Tuning a helical minibinder against a YhcG N-terminal domain

The surface we set our eyes on here was a patch of neighbouring helices and their flanking loops, with aromatic and aliphatic side chains interspersed among polar ones. It belonged to a YhcG N-terminal domain-containing protein from Micrococcaceae, and it was covered by two helices of an 89-residue minibinder.

The target, possibly a single domain of the protein, had this sequence: MSQIERDLPADYSDALLTLKELIHGAQHRAQRMVNTAMVELYWNIGRIILERQAGQPWGSKVFDRIARDLRAEFPHMKGFSRTNLYNMRAFAEAWGWLGPFKQSSSYAIAN

The binder began as: QKPVTEEERKKYLKIMLSSLKPEYERFGKFVEKEKKEIKELAENAEEEEKEIVEELKEELSEAIENFTSYPLKKMIKLAKKLKKAHDAQ

Folding the sequences together gives this model.
């Protein structure tokens, strides 16, 4: 019988548990709040684009570069087209009169 | 421009979310139905039919991409209507 060595870090079990809890939480939130999670993501993307365009000199190509870089980083996700990013910016701008978007009790599905 | 109270903000956010939720849920049901149909075709596909099955998967992926932005365009129009009504009261 050969001795089997397990070359795992001392904190491996804790790190794995932490990852499992994070994934479970994301799945649970996604399952409960599918429409809200997507709306919040799109709103925040649009807000970031608005803020960068307002706070820094932008050439016309910076916006296109962001769309390209997001698609490169997240190749399996849909919705990072140039057109959709413009729509996300317009969405965030159109609803900005309400103030900051929050996922708080205003989303609560008590119904 | 008329300030927005906390109660009004909650009301308007609920209207926005209530308008978006059915659109994304209906689309999600459509996607699941199409995936199931493609899976059944793939299970019965002969070797020479497997390329057609892959084309159907690609067409579904394109349809998902094209639909993603439509609800946001509706919400831009809703925002303008709600702001106008809010400022008028």
């Amino acid at each position: 019988m050969s001795q089997i060595e397990r070359d795992l870090p001392a904190d491996y079990s804790d790190a794995l548990l932490t990852l499992k809890e994070l994934i479970h939480g994301a799945q649970h939130r996604a399952q409960r709040m599918v429409n809200t999670a997507m709306v919040e993501l799109y709103w925040n993307i649009g807000r970031i684009i608005l803020e960068r365009q307002a706070g820094q000199p932008w050439g016309s190509k910076v916006f296109d570069r962001i769309a390209r870089d997001l698609r490169a980083e997240f190749p399996h996700m849909k919705g990072f087209s140039r057109t959709n990013l413009y729509n996300m910016r317009a969405f965030a701008e159109a609803w900005g009169w309400l103030g900051p978007f929050k996922q708080s009790s205003s989303y609560a599905i008590a119904n | 421009q008329k300030p927005v109270t906390e109660e009004e903000r909650k009301k308007y956010l609920k209207i926005m979310l209530s308008s978006l939720k059915p659109e994304y849920e209906r689309f999600g049901k459509f996607v699941e139905k199409e995936k199931k149909e493609i899976k059944e075709l793939a299970e019965n596909a002969e070797e020479e039919e497997k390329e057609i099955v892959e084309e159907l998967k690609e067409e579904l992926s394109e349809a998902i991409e094209n639909f993603t932005s439509y609800p946001l365009k509706k919400m831009i129009k809703l925002a303008k209507k709600l702001k106008k009504a809010h400022d008028a009261q």

All the structures and binding outcomes that follow were computed, and none was measured. Each variant was made from the best design up to that point, the parent sequence, and compared with it.

The first variant, E65A/P71I, was predicted to boost binding. On the binder's second helix, E65 had rested against target K78 and hydrogen-bonded to the backbone of G79, whereas A65 bonded through its own backbone to target N84. I71 only grazed target V39, but replacing a proline may have steadied the helix. Binder Y24 also gained contact with target V34, T36 and V39. Neither mutation could be credited alone, and both were carried forward.

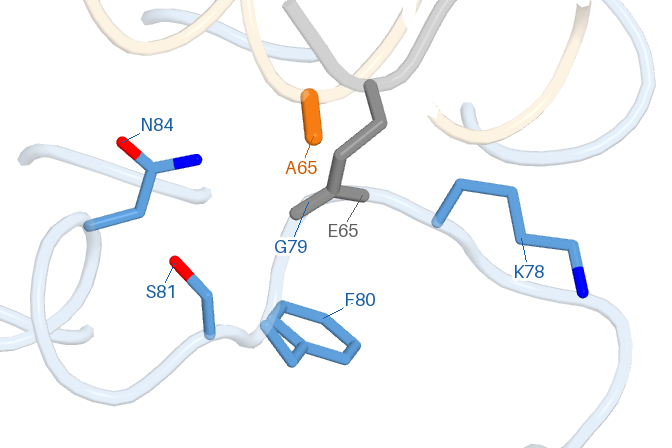
E65A is shown near target K78, G79 and N84, with the old side chain gray, the new one orange and target residues blue. In every panel, a dashed line is a polar contact in that particular model; only those that persist from model to model count as bonds in the text.

V4I/Y24Q was predicted to diminish binding sharply. In the binder's opening loop, I4 kept target W97 and added L98. On the first helix, Y24 had spread across target V34, N35, T36 and V39, while glutamine reached only M33 and V34. Binder L13 and M16 also left target W43. The lost packing may have mattered in this pose, and the parent sequence was kept.

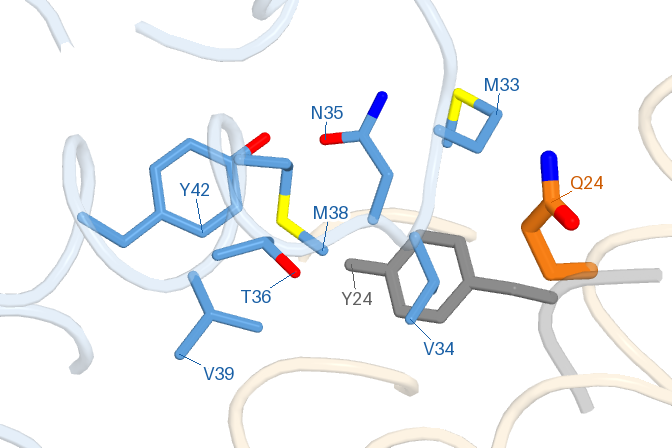
Y24Q is shown with target M33, V34, N35, T36 and V39.

Next came L17N/F27V, predicted to diminish binding greatly. L17 had lacked a steady partner, and asparagine merely brushed target A108. Shrinking F27 removed its contact with target V34. Binder L13 and M16 again left target W43, and binder L20 left target V39, losses that new contacts with target Q31 and M38 apparently did not offset.

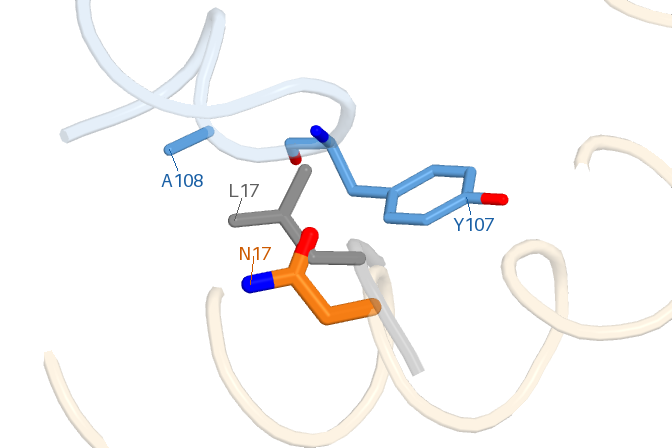
L17N is shown near target Y107 and A108, with the old binder laid onto the new pose.

L17N/K35R was also predicted to diminish binding by a wide margin. N17 hydrogen-bonded to the backbone of target A110, and R35 settled against target R32, yet binder L13, M16 and L20 lost the same contacts as before. The shared asparagine, a poor helix former, may have unsettled the first helix in this parent sequence. Neither L17N variant was retained.

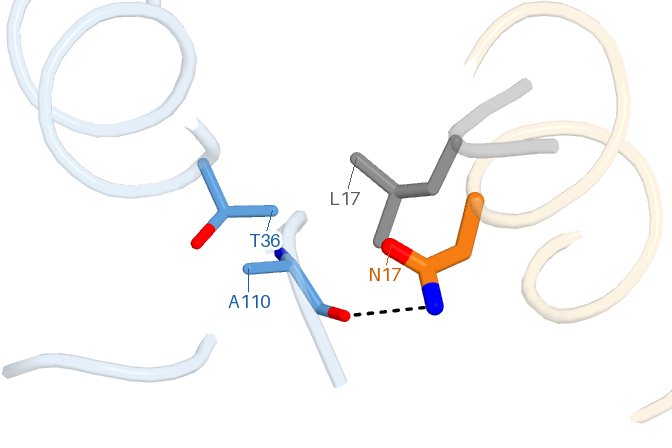
L17N is shown beside target T36 and A110.

The pair L72I/A79I was predicted to boost binding. L72 had touched target Y42, N87, M88 and F91, and in this model isoleucine kept N87 and F91. At position 79, the larger side chain held target A94 and W95 and extended to L98, plausibly filling hydrophobic space that alanine had left open. The whole pose shifted, with binder L13 moving from target W43 to W95, so W43 contact appeared dispensable in the new arrangement. Both mutations entered the parent sequence.

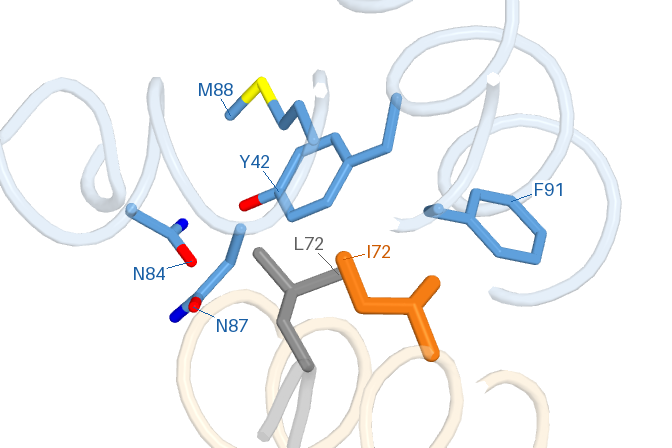
L72I is shown among target Y42, N87, M88 and F91.

L13R/K21M/Y24Q/S61A was predicted to boost binding. R13 lay against target W95 and L98 and hydrogen-bonded to the L98 backbone, a fitting role for a side chain with a greasy stem and a polar tip. The other mutations shed contacts. M21 let go of target N111, Q24 kept only a bond from its backbone to target N35, and A61 lost serine's bonds to the backbone of target H76 and K78. Arginine offered a tempting explanation, but its effect was not isolated. All four were carried forward.

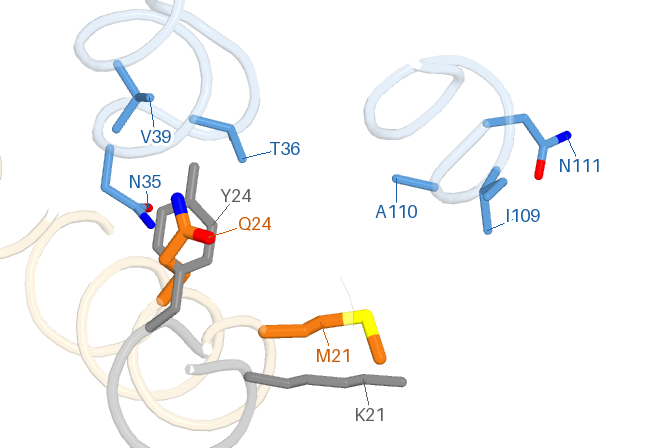
Y24Q and K21M are shown with target N35, T36, I109 and N111.

With V4I/R9K/M16V/M21K, predicted binding stayed about the same. I4 still met target W97, V16 still met target W95, and position 21 remained without a steady partner. K9 kept target L98 but lacked arginine's bond to the W97 backbone, which suggested that this bond was dispensable. The parent sequence stood.

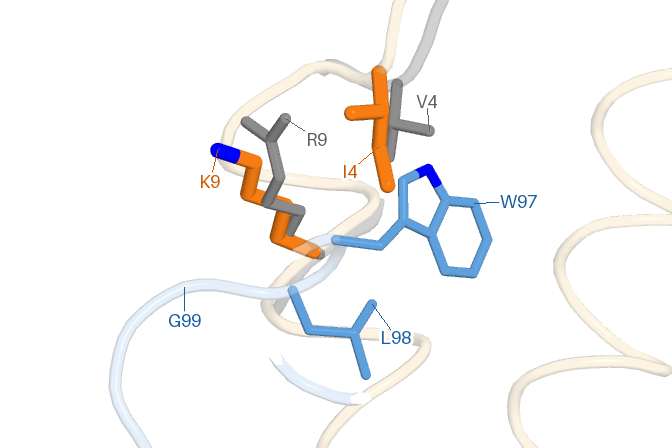
R9K and V4I are shown beside target W97, L98 and G99.

V4I/F30E made little difference to predicted binding and was set aside. Isoleucine touched target W97 just as valine had. Neither residue at binder position 30 made lasting contact with the target, which probably explained why trading a ring for a charge was tolerated.

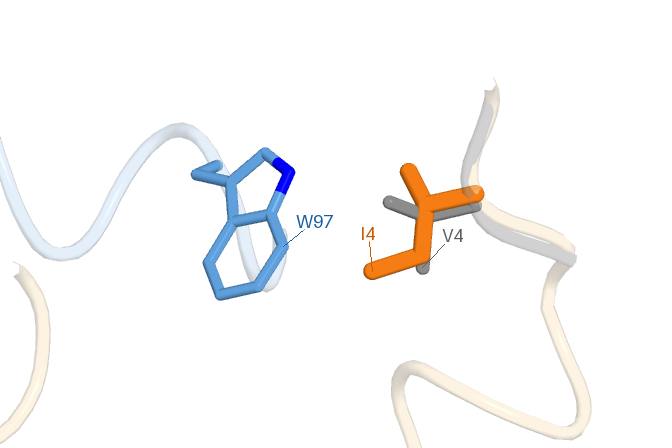
V4I is shown against target W97.

L17A/E58A left predicted binding essentially level. Position 17 exchanged target W95 for Y107, to which binder Q24 also gained a hydrogen bond. A58 gave up glutamate's salt bridge with target K78. Either that bridge was worth little, as is common when water competes for the charges, or the new contacts compensated. Neither mutation was adopted.

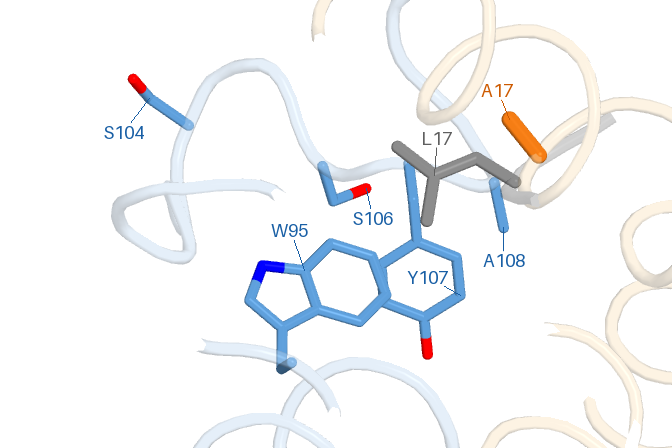
L17A is shown with target W95, S106 and Y107.

E8D/N44K/A65E/I79A was predicted to diminish binding severely. Binder positions 8 and 44 had no steady target contact before or after, so suspicion fell on the two reversions. E65 regained its bond to the backbone of target G79, while A79 no longer reached target L98. Binder R13 also lost target W95 and its bond to the L98 backbone. The cost could not be divided among the mutations, and all were dropped.

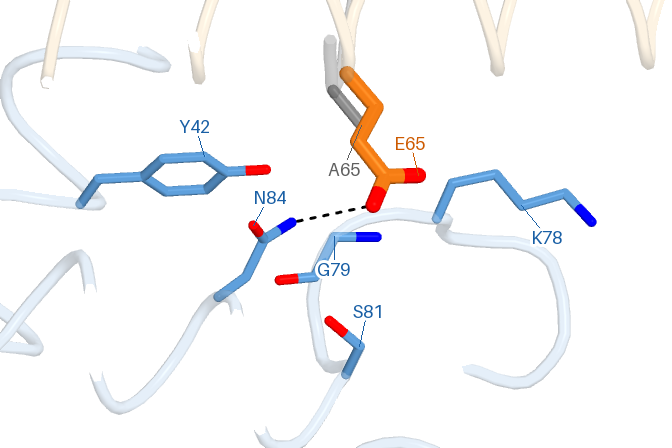
A65E is shown near target Y42, K78, G79 and N84.

For R9K/L17N, binding was predicted to hold roughly steady, and the parent sequence remained. K9 stayed on target L98 without the bond to W97, and N17 left target W95 for a light touch on K102 and Q103. Asparagine here had earlier accompanied large losses, so its effect seemed to depend on the surrounding sequence and pose.

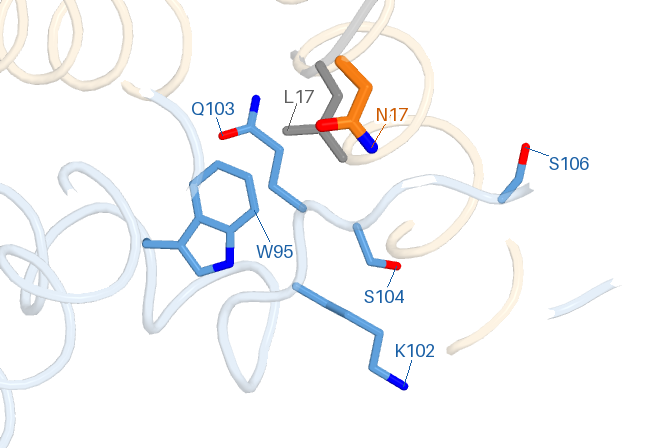
L17N is shown with target W95, K102 and Q103.

R13Y/K35Q/E62D/L82R was predicted to diminish binding and was not kept. Y13 touched target W95 and S105 but lost arginine's packing and hydrogen bond at L98. R82 still met target W97, though it placed a charge where leucine had been. Q35 still skimmed target V34, and D62 leaned on target K78. A poorer fit around the target's tryptophans was a reasonable inference.

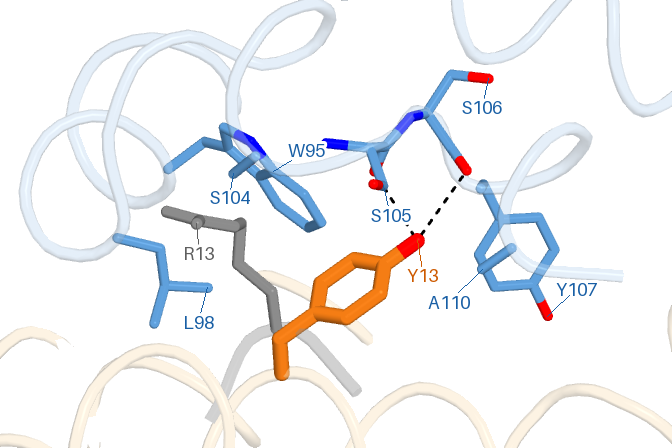
R13Y is shown beside target W95, L98 and S105.

V4I/K35R produced no clear change in predicted binding. I4 kept target W97, and R35 made fuller contact with target V34 than lysine had. That extra touch apparently added little, and the parent sequence was unchanged.

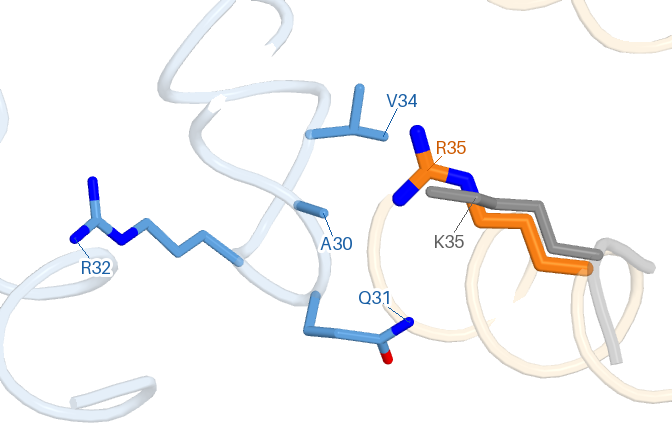
K35R is shown near target Q31, R32 and V34.

R26E/F27V likewise left predicted binding about where it was and was passed over. Position 26 had no stable target partner with either charge, and V27 lost the ring's contact with target N35. In this pose, at least, F27 appeared dispensable.

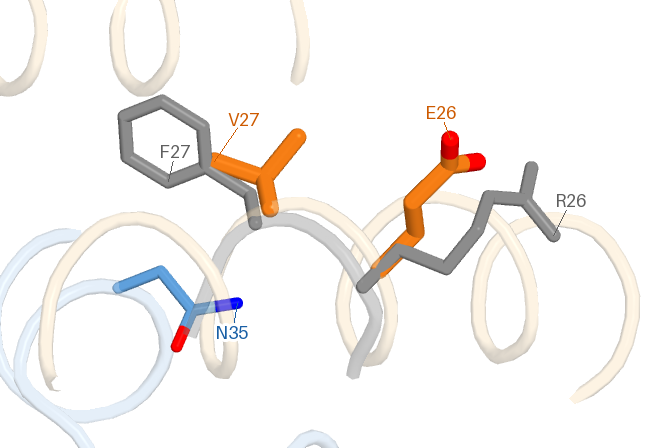
F27V and R26E are shown with target N35.

Y12F/Q24E/K35E/A65M was predicted to diminish binding steeply. F12 kept target W97 and L98, E24 kept its backbone bond to target N35, and E35 lost only a faint touch on target V34. The conspicuous change was M65, which reached target M38, Y42, M77 and G79, where alanine had met only K78. Binder L17, F27 and I71 lost contacts elsewhere, so the added bulk may have nudged the helices out of place. The variant was discarded.

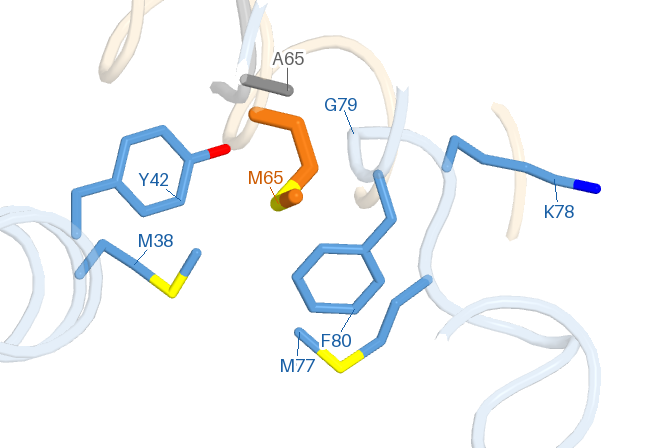
A65M is shown among target M38, Y42, M77 and G79.

A65V/K83I was predicted to diminish binding. I83 met target W97 as lysine had, and V65 added target G79 to K78. Meanwhile binder L17, I71 and I72 parted from target W95, V39 and Y42, respectively. This again suggested limited room at position 65, although K83I could have contributed. The parent sequence stayed in place.

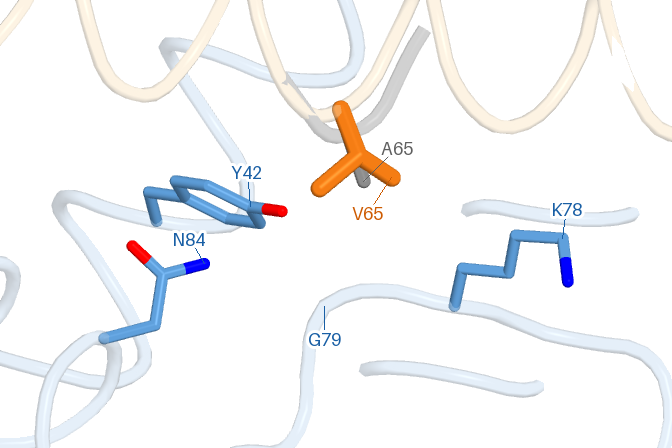
A65V is shown near target Y42, K78 and G79.

R9K/Q24E was predicted neither to boost nor to diminish binding appreciably, and was not adopted. K9 again kept target L98 and lost the bond to W97. E24 retained its backbone bond to target N35 and added hydrogen bonds to Q103 and Y107, whose benefit may have been cancelled by the cost of drawing a charge out of water.

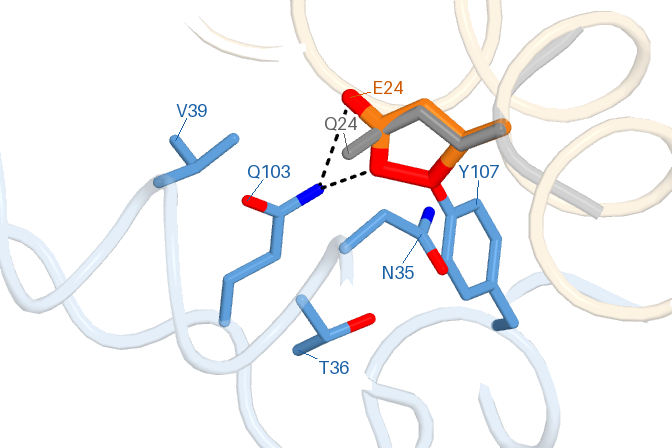
Q24E is shown with target N35, Q103 and Y107.

The best design therefore carried L13R/K21M/Y24Q/S61A/E65A/P71I/L72I/A79I. Together these mutations were predicted to boost binding greatly over the start, and the interface was modelled with confidence.

Its sequence was: QKPVTEEERKKYRKIMLSSLMPEQERFGKFVEKEKKEIKELAENAEEEEKEIVEELKEELAEAIANFTSYIIKKMIKLIKKLKKAHDAQ

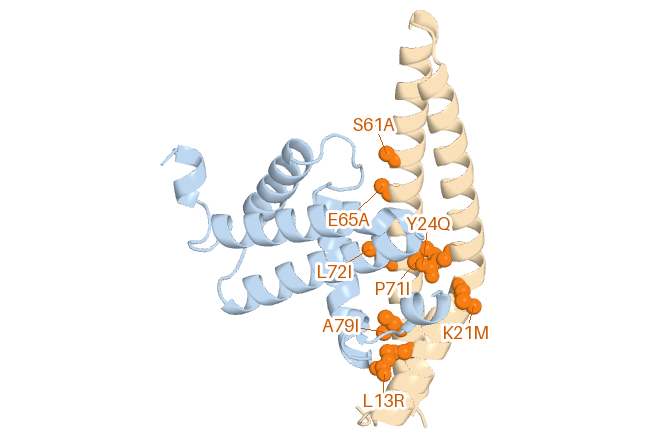
The final complex is shown with the target pale blue, the binder pale orange and side chains that differ from the start as orange spheres.

So what did this target want from a binder? The predictions favored a largely hydrophobic face on the second helix. Binder T68, I71, I72, M75 and I76 covered the patch around target V39, Y42 and F91, with binder S69 hydrogen-bonding to target N84 alongside. Position 79 seemed best served by an aliphatic side chain large enough to span target A94, W95 and L98. Binder V4, Y12, L82, K83 and H86 gathered around target W97, while binder M16 met target W95. At position 13, the favored design used arginine to combine packing with a bond to the target backbone.

The predictions also favored alanine at binder position 65. Glutamate, methionine and valine each appeared in poorer variants, though always with other mutations. Bulk there, shrinkage at 79, proline at 71 and replacement of R13 were thus the choices to treat warily. In the final pose, binder positions 4, 9, 17, 21, 26, 27, 30 and 58 tolerated the substitutions tried, and extra hydrogen bonds from position 24 brought no evident gain in predicted binding.